Interviewer: The target is indole-3-glycerol-phosphate synthase from the Parcubacteria group: MYKNIKIIAEVKTQSPFGYKSDNTWNELFKVANKIGDIISIHTDDRWGGSFDLIKKARSLTKKPILAKGIHERDEDIQKAIDAGADWVLVVGRIPRVHLEKCLIEPLTLQELKNIPESYKAVWNSRDLLNGKFKKESFEEARGLFKGWLCQASNIKTVDDIKKGAEAVLVGTYLLDFEKSVSYTQINSKYIG

The starting design is a 63-residue minibinder: MTKANRDYAEAYERLKRAAERELVRQGIGKEDPAYYEAELYKALLRLMNRWWAEEKEKRRAAQ

Here is the predicted structure of the unmutated complex.
């Protein structure tokens, strides 16, 4: 089931809501680079990110890099691309530039309805402003949006991947997820 | 919880109330709850980003 799903592996050292990793950025990056099809690097220092970390990641991997951040202004998108990002997350709006490189993260299901299905979207089950889980589920988002949709937040193991996800974005539980991917790979070898 | 996390949480509650007042000023009420919630989150996002930019500038200037 999950074999065709892209893993976006996120390097997140902290959040403004109390999360703080026991691992360094470098240690988390090594795990993300190992298991991810795409490496997500925060640009917002509230989440332990910076645009310079995009440059650093670019020098350390050939894999695609997603710049993770709110990117409130179109200039932030250009800055992320100039630093070496292949993809750029944009929260709560549809950008006027570089849309083909953007993943759109709506704040609400109402905003999701307004995203054309030709665009790539991310349903984040965590409210990025208060850190609490949203009432609305990925399943509801998948039912409303017919395009490419990524499942983000509260993904601890491969068993948390929901039907219809085109990708998963794993941050807080990256190390737990790594273990579950390794276990599944071993079991899949015996199925095949 | 760290001081920075408590400061963020306090800013969130203060700025949420400010966003609510702005919606009232704009005539946006709760008669359409989905629309109201979407507009509230957009206003709050903008205010939180402005606040954080100012917090970073204050910390840089204190060095």
């Amino acid at each position: 089931m999950y074999k065709n799903i892209k893993i976006i592996a996120e390097v997140k050292t902290q959040s403004p809501f109390g999360y703080k990793s026991d691992n360094t950025w470098n240690e988390l990056f090594k795990v993300a680079n190992k298991i991810g099809d795409i490496i997500s690097i925060h640009t917002d220092d509230r989440w332990g990110g910076s645009f310079d970390l995009i440059k650093k990641a670019r020098s350390l991997t050939k894999k695609p890099i997603l710049a993770k951040g709110i990117h409130e202004r179109d200039e932030d998108i250009q800055k992320a691309i100039d630093a070496g990002a292949d993809w750029v997350l944009v929260v709560g709006r549809i950008p006027r530039v570089h849309l083909e490189k953007c993943l759109i993260e709506p704040l609400t299901l109402q905003e999701l309805k307004n995203i054309p299905e030709s665009y790539k979207a991310v349903w984040n089950s965590r409210d990025l402003l208060n850190g609490k889980f949203k009432k609305e589920s990925f399943e509801e988002a998948r039912g409303l949006f017919k395009g490419w949709l990524c499942q983000a937040s509260n993904i601890k193991t491969v068993d948390d991947i929901k039907k219809g996800a085109e990708a998963v974005l794993v941050g807080t539980y990256l190390l737990d997820f790594e273990k579950s991917v390794s276990y599944t790979q071993i079991n899949s070898k015996y199925i095949g | 919880m760290t001081k920075a996390n408590r400061d963020y949480a306090e800013a969130y509650e203060r700025l949420k109330r400010a966003a609510e007042r702005e919606l009232v000023r704009q005539g946006i009420g709760k008669e359409d709850p989905a629309y109201y919630e979407a507009e509230l989150y957009k206003a709050l996002l903008r205010l939180m980003n402005r606040w954080w930019a100012e917090e970073k500038e204050k910390r840089r200037a204190a060095q």

Where do they meet?

Designer: Every structure and outcome here is computed, not measured. Two binder helices lie across mostly loops. The target offers hydrophobic F17, I70, L107 and L129 beside charged D45, R46 and E72.

Interviewer: Take N5I+N49R. Binder N5 grazes target residues 15 to 18, while N49 hydrogen-bonds to target R46 and E72. Predicted gain, loss or no change?

Designer: A large loss, with no reliable pose. Arginine may clash with target R46. The starting design remains the current lead.

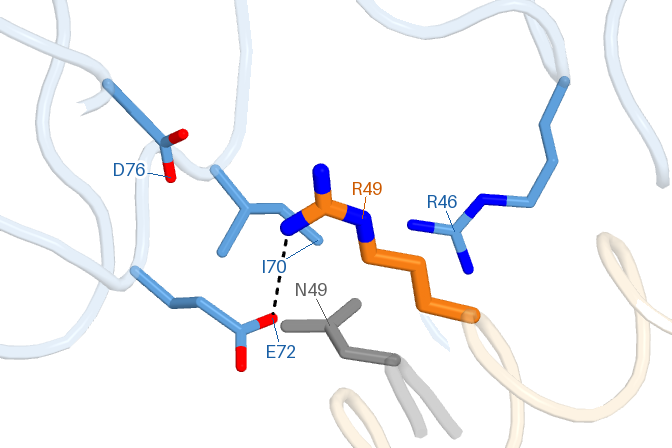
N49R near target R46, I70 and E72, with the old side chain gray, the new orange and the target blue. In every panel, a dashed line is a polar contact in that particular model; the text counts only contacts that most of the models share.

Interviewer: In Y12A+K56L, the tyrosine rests on target L129 and hydrogen-bonds to N130; the lysine brushes target D45. How would you categorise it?

Designer: Strongly affinity-reducing, by prediction. L56 meets target D45, but A12 loses steady contact, probably being too short.

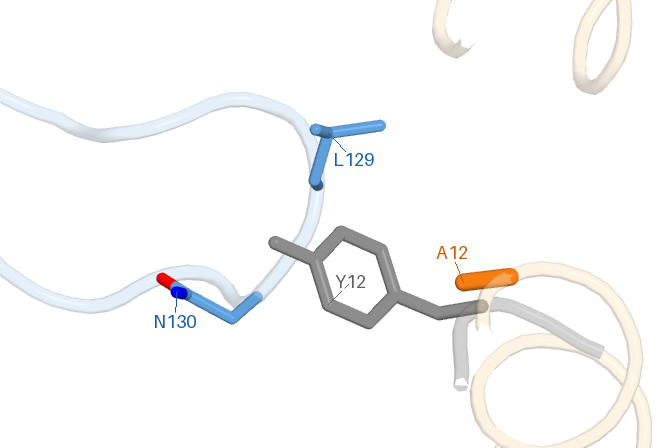
Y12A with target L129 and N130.

Interviewer: L45K+N49S changes a leucine against target I70 and L129, plus the asparagine bridging target R46 and E72. Stronger or weaker than the current lead?

Designer: Predicted weaker. K45 keeps those contacts and forms a salt bridge with target E72, while S49 bonds only to target R46. Burying a charge may cost more than the bridge returns.

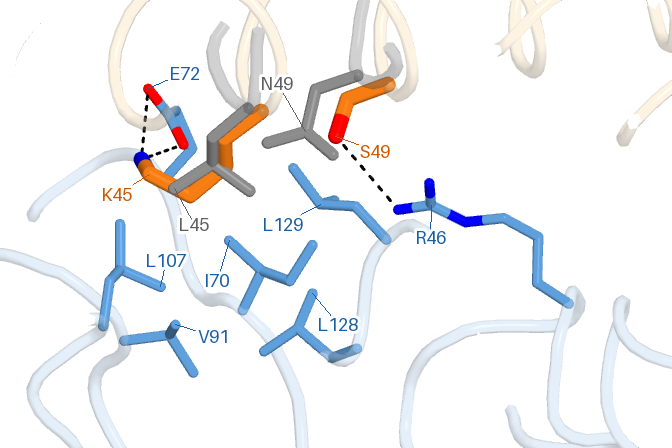
L45K+N49S with target R46, I70, E72 and L129.

Interviewer: Does L44Q+K56Y help or hurt? Binder L44 lies against target L129, and K56 skims target D45.

Designer: It hurts badly in the model. Q44 and Y56 touch those same partners, but binder Y12 loses its hydrogen bond. A polar amide probably suits the target's leucine poorly.

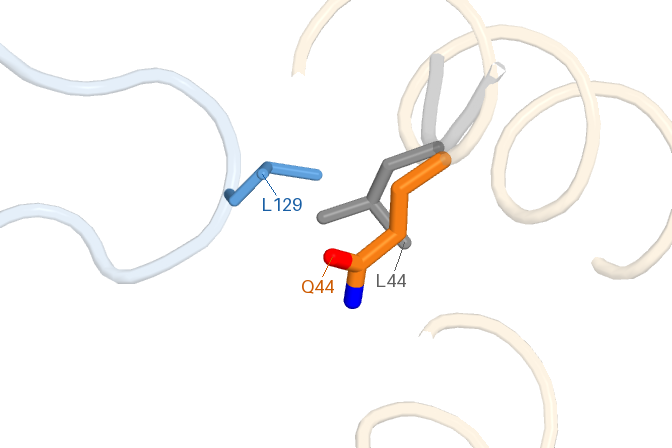
L44Q beside target L129.

Interviewer: Y12L+K56Y alters the binder's contacts with target L129, N130 and D45. Keep or drop?

Designer: Drop it; predicted binding suffers greatly, and no dependable pose emerges. Leucine lacks tyrosine's hydroxyl, though K56Y could also be responsible.

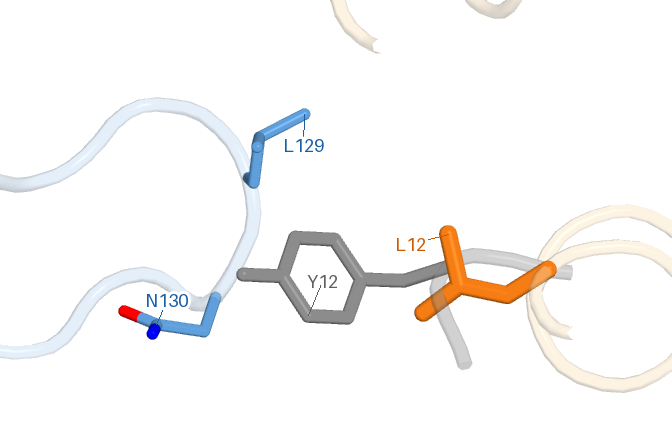
Y12L with target L129 and N130.

Interviewer: Say we introduce M48P+N49Y. The methionine touches target L129; the asparagine bonds to target R46 and E72. Gain or loss?

Designer: A large predicted loss, leaving placement uncertain. Proline may disrupt the helix, and tyrosine may crowd the charged pair.

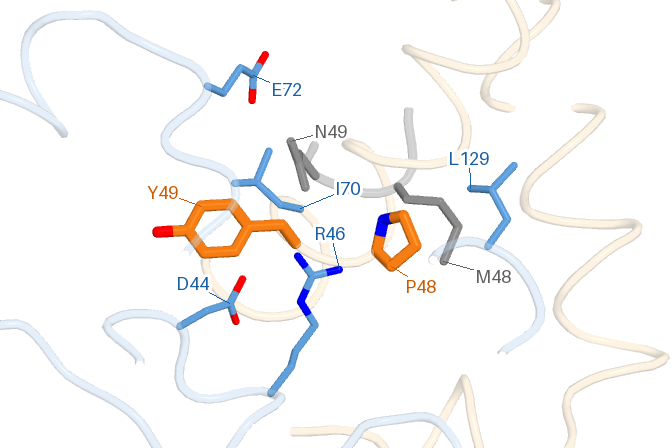
M48P+N49Y with target R46, E72 and L129.

Interviewer: Categorise A34V+M48Q. Binder A34 just reaches target Q110, and M48 sits on target L129.

Designer: Sharply affinity-reducing in the model, without a trustworthy pose. Glutamine may weaken the hydrophobic cover over target L129, and valine is a poorer helix former than alanine.

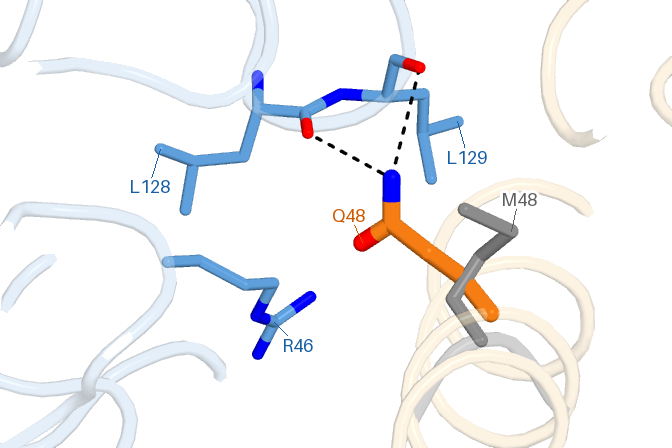
M48Q near target L128 and L129.

Interviewer: L45Q+K56I replaces the leucine on target I70 and L129 and the lysine near target D45. Stronger or weaker?

Designer: Predicted much weaker, with no convincing placement. Like lysine earlier, glutamine brings polarity to a greasy patch, a plausible cost.

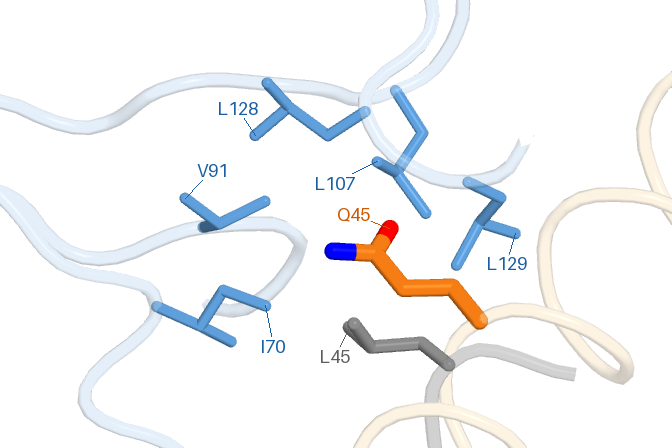
L45Q with target I70, L107 and L129.

Interviewer: In E20K+R46P, binder E20 has no lasting target contact, and the binder's own R46 grazes target E72. Help or hurt?

Designer: It hurts predicted binding greatly. Neither position gains contact, while binder Y8 leaves target P16 and F17, and Y12 loses its hydrogen bond. Proline probably distorts the second helix.

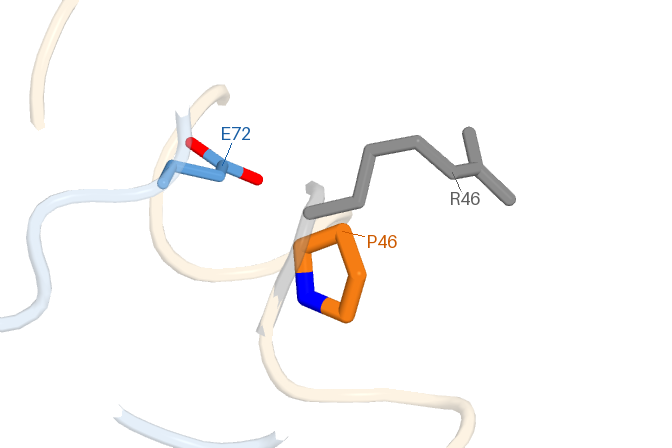
Binder R46P beside target E72.

Interviewer: Would you keep N5E+L44G? The asparagine skirts the target's F17 loop, and the leucine meets target L129.

Designer: Drop it; modelled binding suffers. E5 and G44 only brush target F17 and L129, respectively, and binder Y8 trades target R46 for L129 and N130. Glycine likely sacrifices both packing and helix stability.

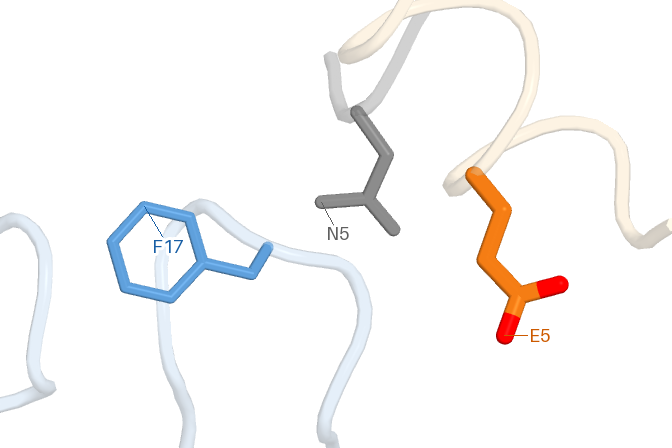
N5E near target F17, with the old binder overlaid on the new pose.

Interviewer: Suppose we make Y8V+W52E. The tyrosine contacts target P16, F17 and R46; the tryptophan lies on target D45 and R46, hydrogen-bonding to D45. Gain or loss?

Designer: A large computed loss, with the pose unresolved. Two broad rings disappear, and glutamate may repel target D45.

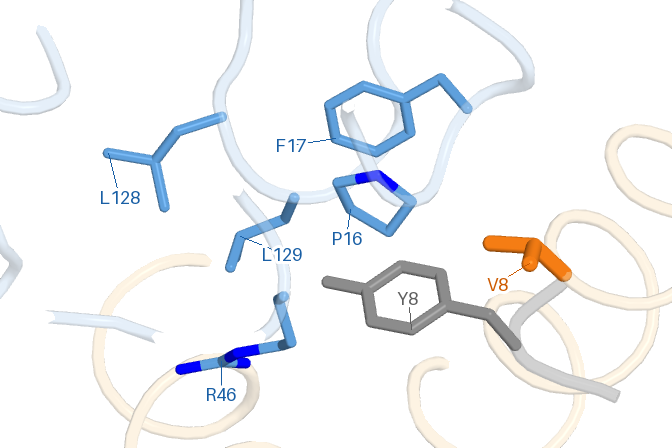
Y8V overlaid on the earlier pose, near target P16, F17 and R46.

Interviewer: How do you classify Y41F+N49E? Binder Y41 rests against target L107 and T108, and N49 links target R46 and E72.

Designer: Markedly affinity-reducing, as modelled. The pose shifts, and F41 touches target I70, V91, L107 and L129. E49 forms a salt bridge with target R46 but sits near E72; a neutral amide probably suits those opposite charges better.

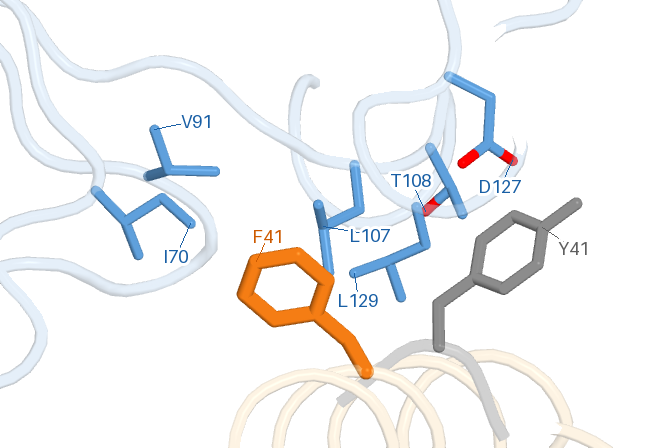
Y41F with target I70, V91, L107 and L129.

Interviewer: Y8D+L45V changes the ring on target P16, F17 and R46 and the leucine on target I70 and L129. Stronger or weaker?

Designer: Far weaker by prediction, with no credible pose. Both replacements are shorter, so both patches may lose cover.

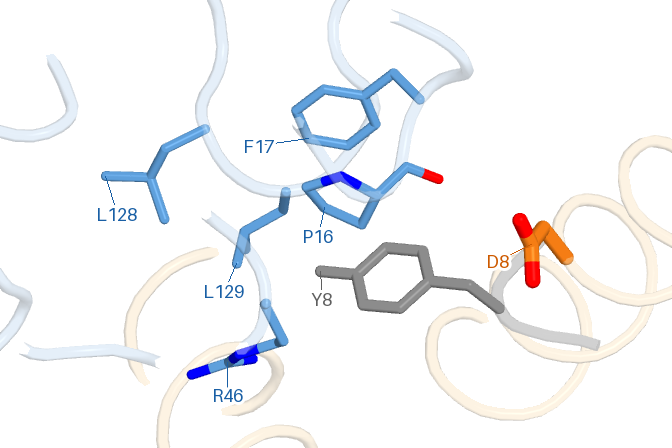
Y8D overlaid on the earlier pose, near target P16, F17 and R46.

Interviewer: Does A38K+N49T help or hurt? The alanine touches target Q110; the asparagine bonds to target R46 and E72.

Designer: It hurts, the model says. K38 gains a salt bridge to target E111 and a hydrogen bond to target G92's backbone. But T49, like serine, bonds only to target R46, and binder W52 loses its bond to target D45. Those losses may outweigh the gains.

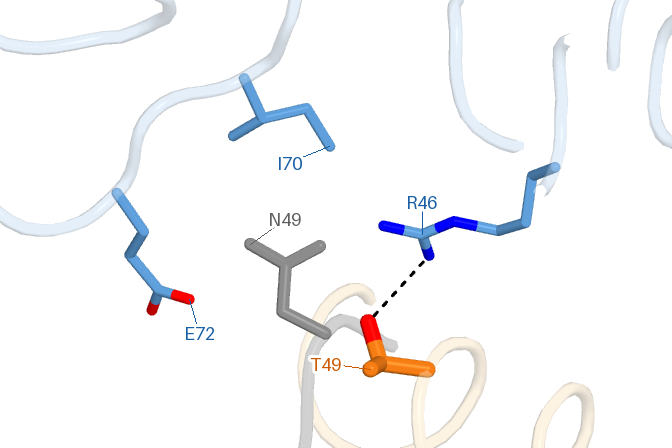
N49T with target R46, I70 and E72.

Interviewer: A38Y+L44F puts rings at the binder positions touching target Q110 and L129. Keep or drop?

Designer: Drop it; expected binding falls steeply, and placement is unreliable, so contacts offer no explanation. The starting design is still the current lead.

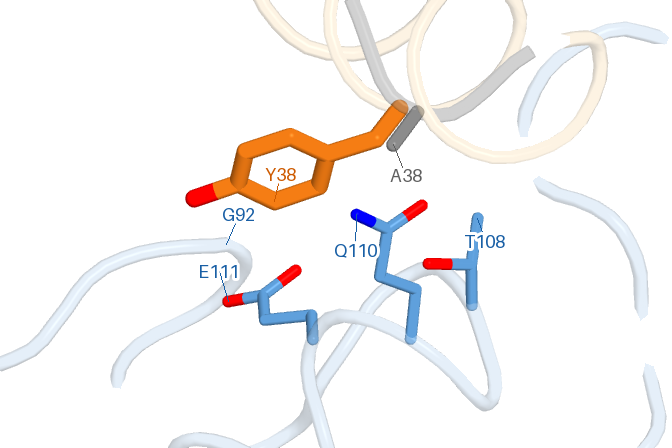
A38Y near target T108, Q110 and E111.

Interviewer: Say we make E31D+A38W. Binder E31 sits in a loop without steady target contact, and A38 meets target Q110. Gain or loss?

Designer: A predicted gain. D31 stays clear, while W38 spreads over target T108, Q110 and E111. That broader packing is the likely reason, although neither mutation is tried alone. Both carry forward into the current lead.

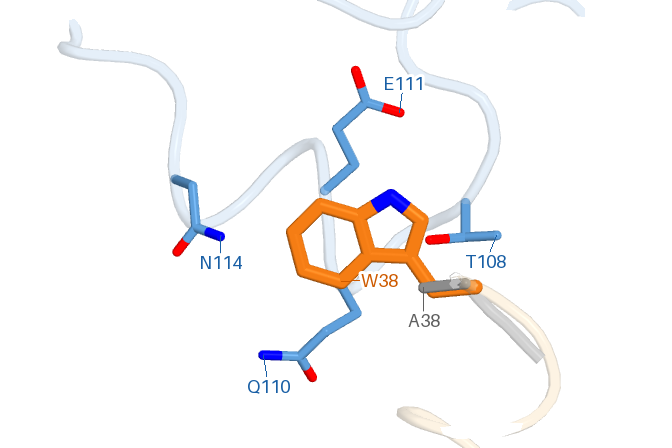
A38W with target T108, Q110, E111 and N114.

Interviewer: Categorise Y41R+R46L. In the current lead, Y41 contacts target L107, D127, L128 and L129, hydrogen-bonding to D127 and L128's backbone. Binder R46 skims target E72.

Designer: Affinity-enhancing, by prediction, so both mutations stay. R41 lies along target L107 and L129 and forms a salt bridge with D127, while L46 settles against target E72. Arginine plausibly fits because its stalk covers the leucines while its tip meets the acid, but the pair shares the credit.

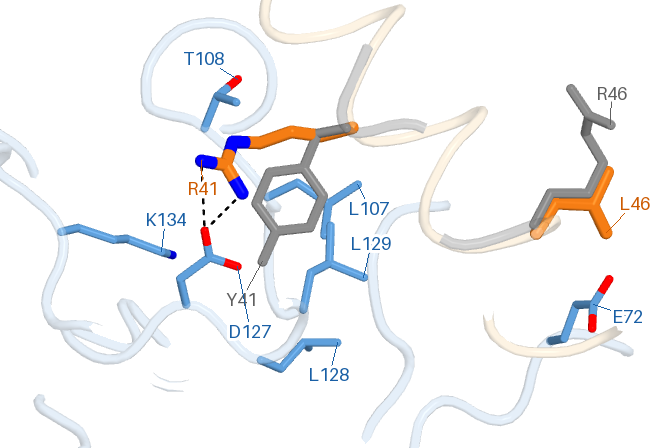
Y41R+R46L with target E72, L107, D127 and L129.

Interviewer: Which design comes out best?

Designer: The one carrying E31D+A38W+Y41R+R46L, whose interface is confidently predicted: MTKANRDYAEAYERLKRAAERELVRQGIGKDDPAYYEWELRKALLLLMNRWWAEEKEKRRAAQ

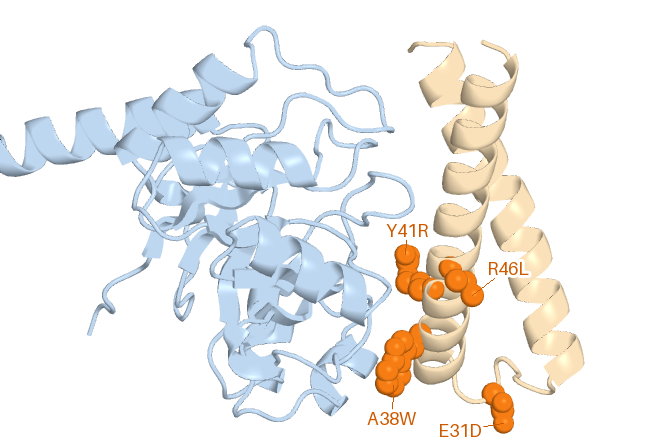
The final complex, target pale blue and binder pale orange, with changed side chains as orange spheres.

Interviewer: What does this target want from a binder?

Designer: Mutations come in pairs, so single-position lessons are inferences. The predictions favor binder leucines at 44 and 45 around target L129, with L45 also covering I70. They favor aromatics around that core: binder Y8 on target P16 and F17, Y12 bonding to target N130, W52 on target D45 and R46, and W38 by target Q110 and E111.

Among the charges, they favor neutral binder N49 between target R46 and E72, and R41 reaching target D127, accompanied by L46. They disfavor prolines or glycine in the second helix, polar replacements in the hydrophobic core, shrinking the aromatics, and new salt bridges that come at the expense of N49's paired hydrogen bonds.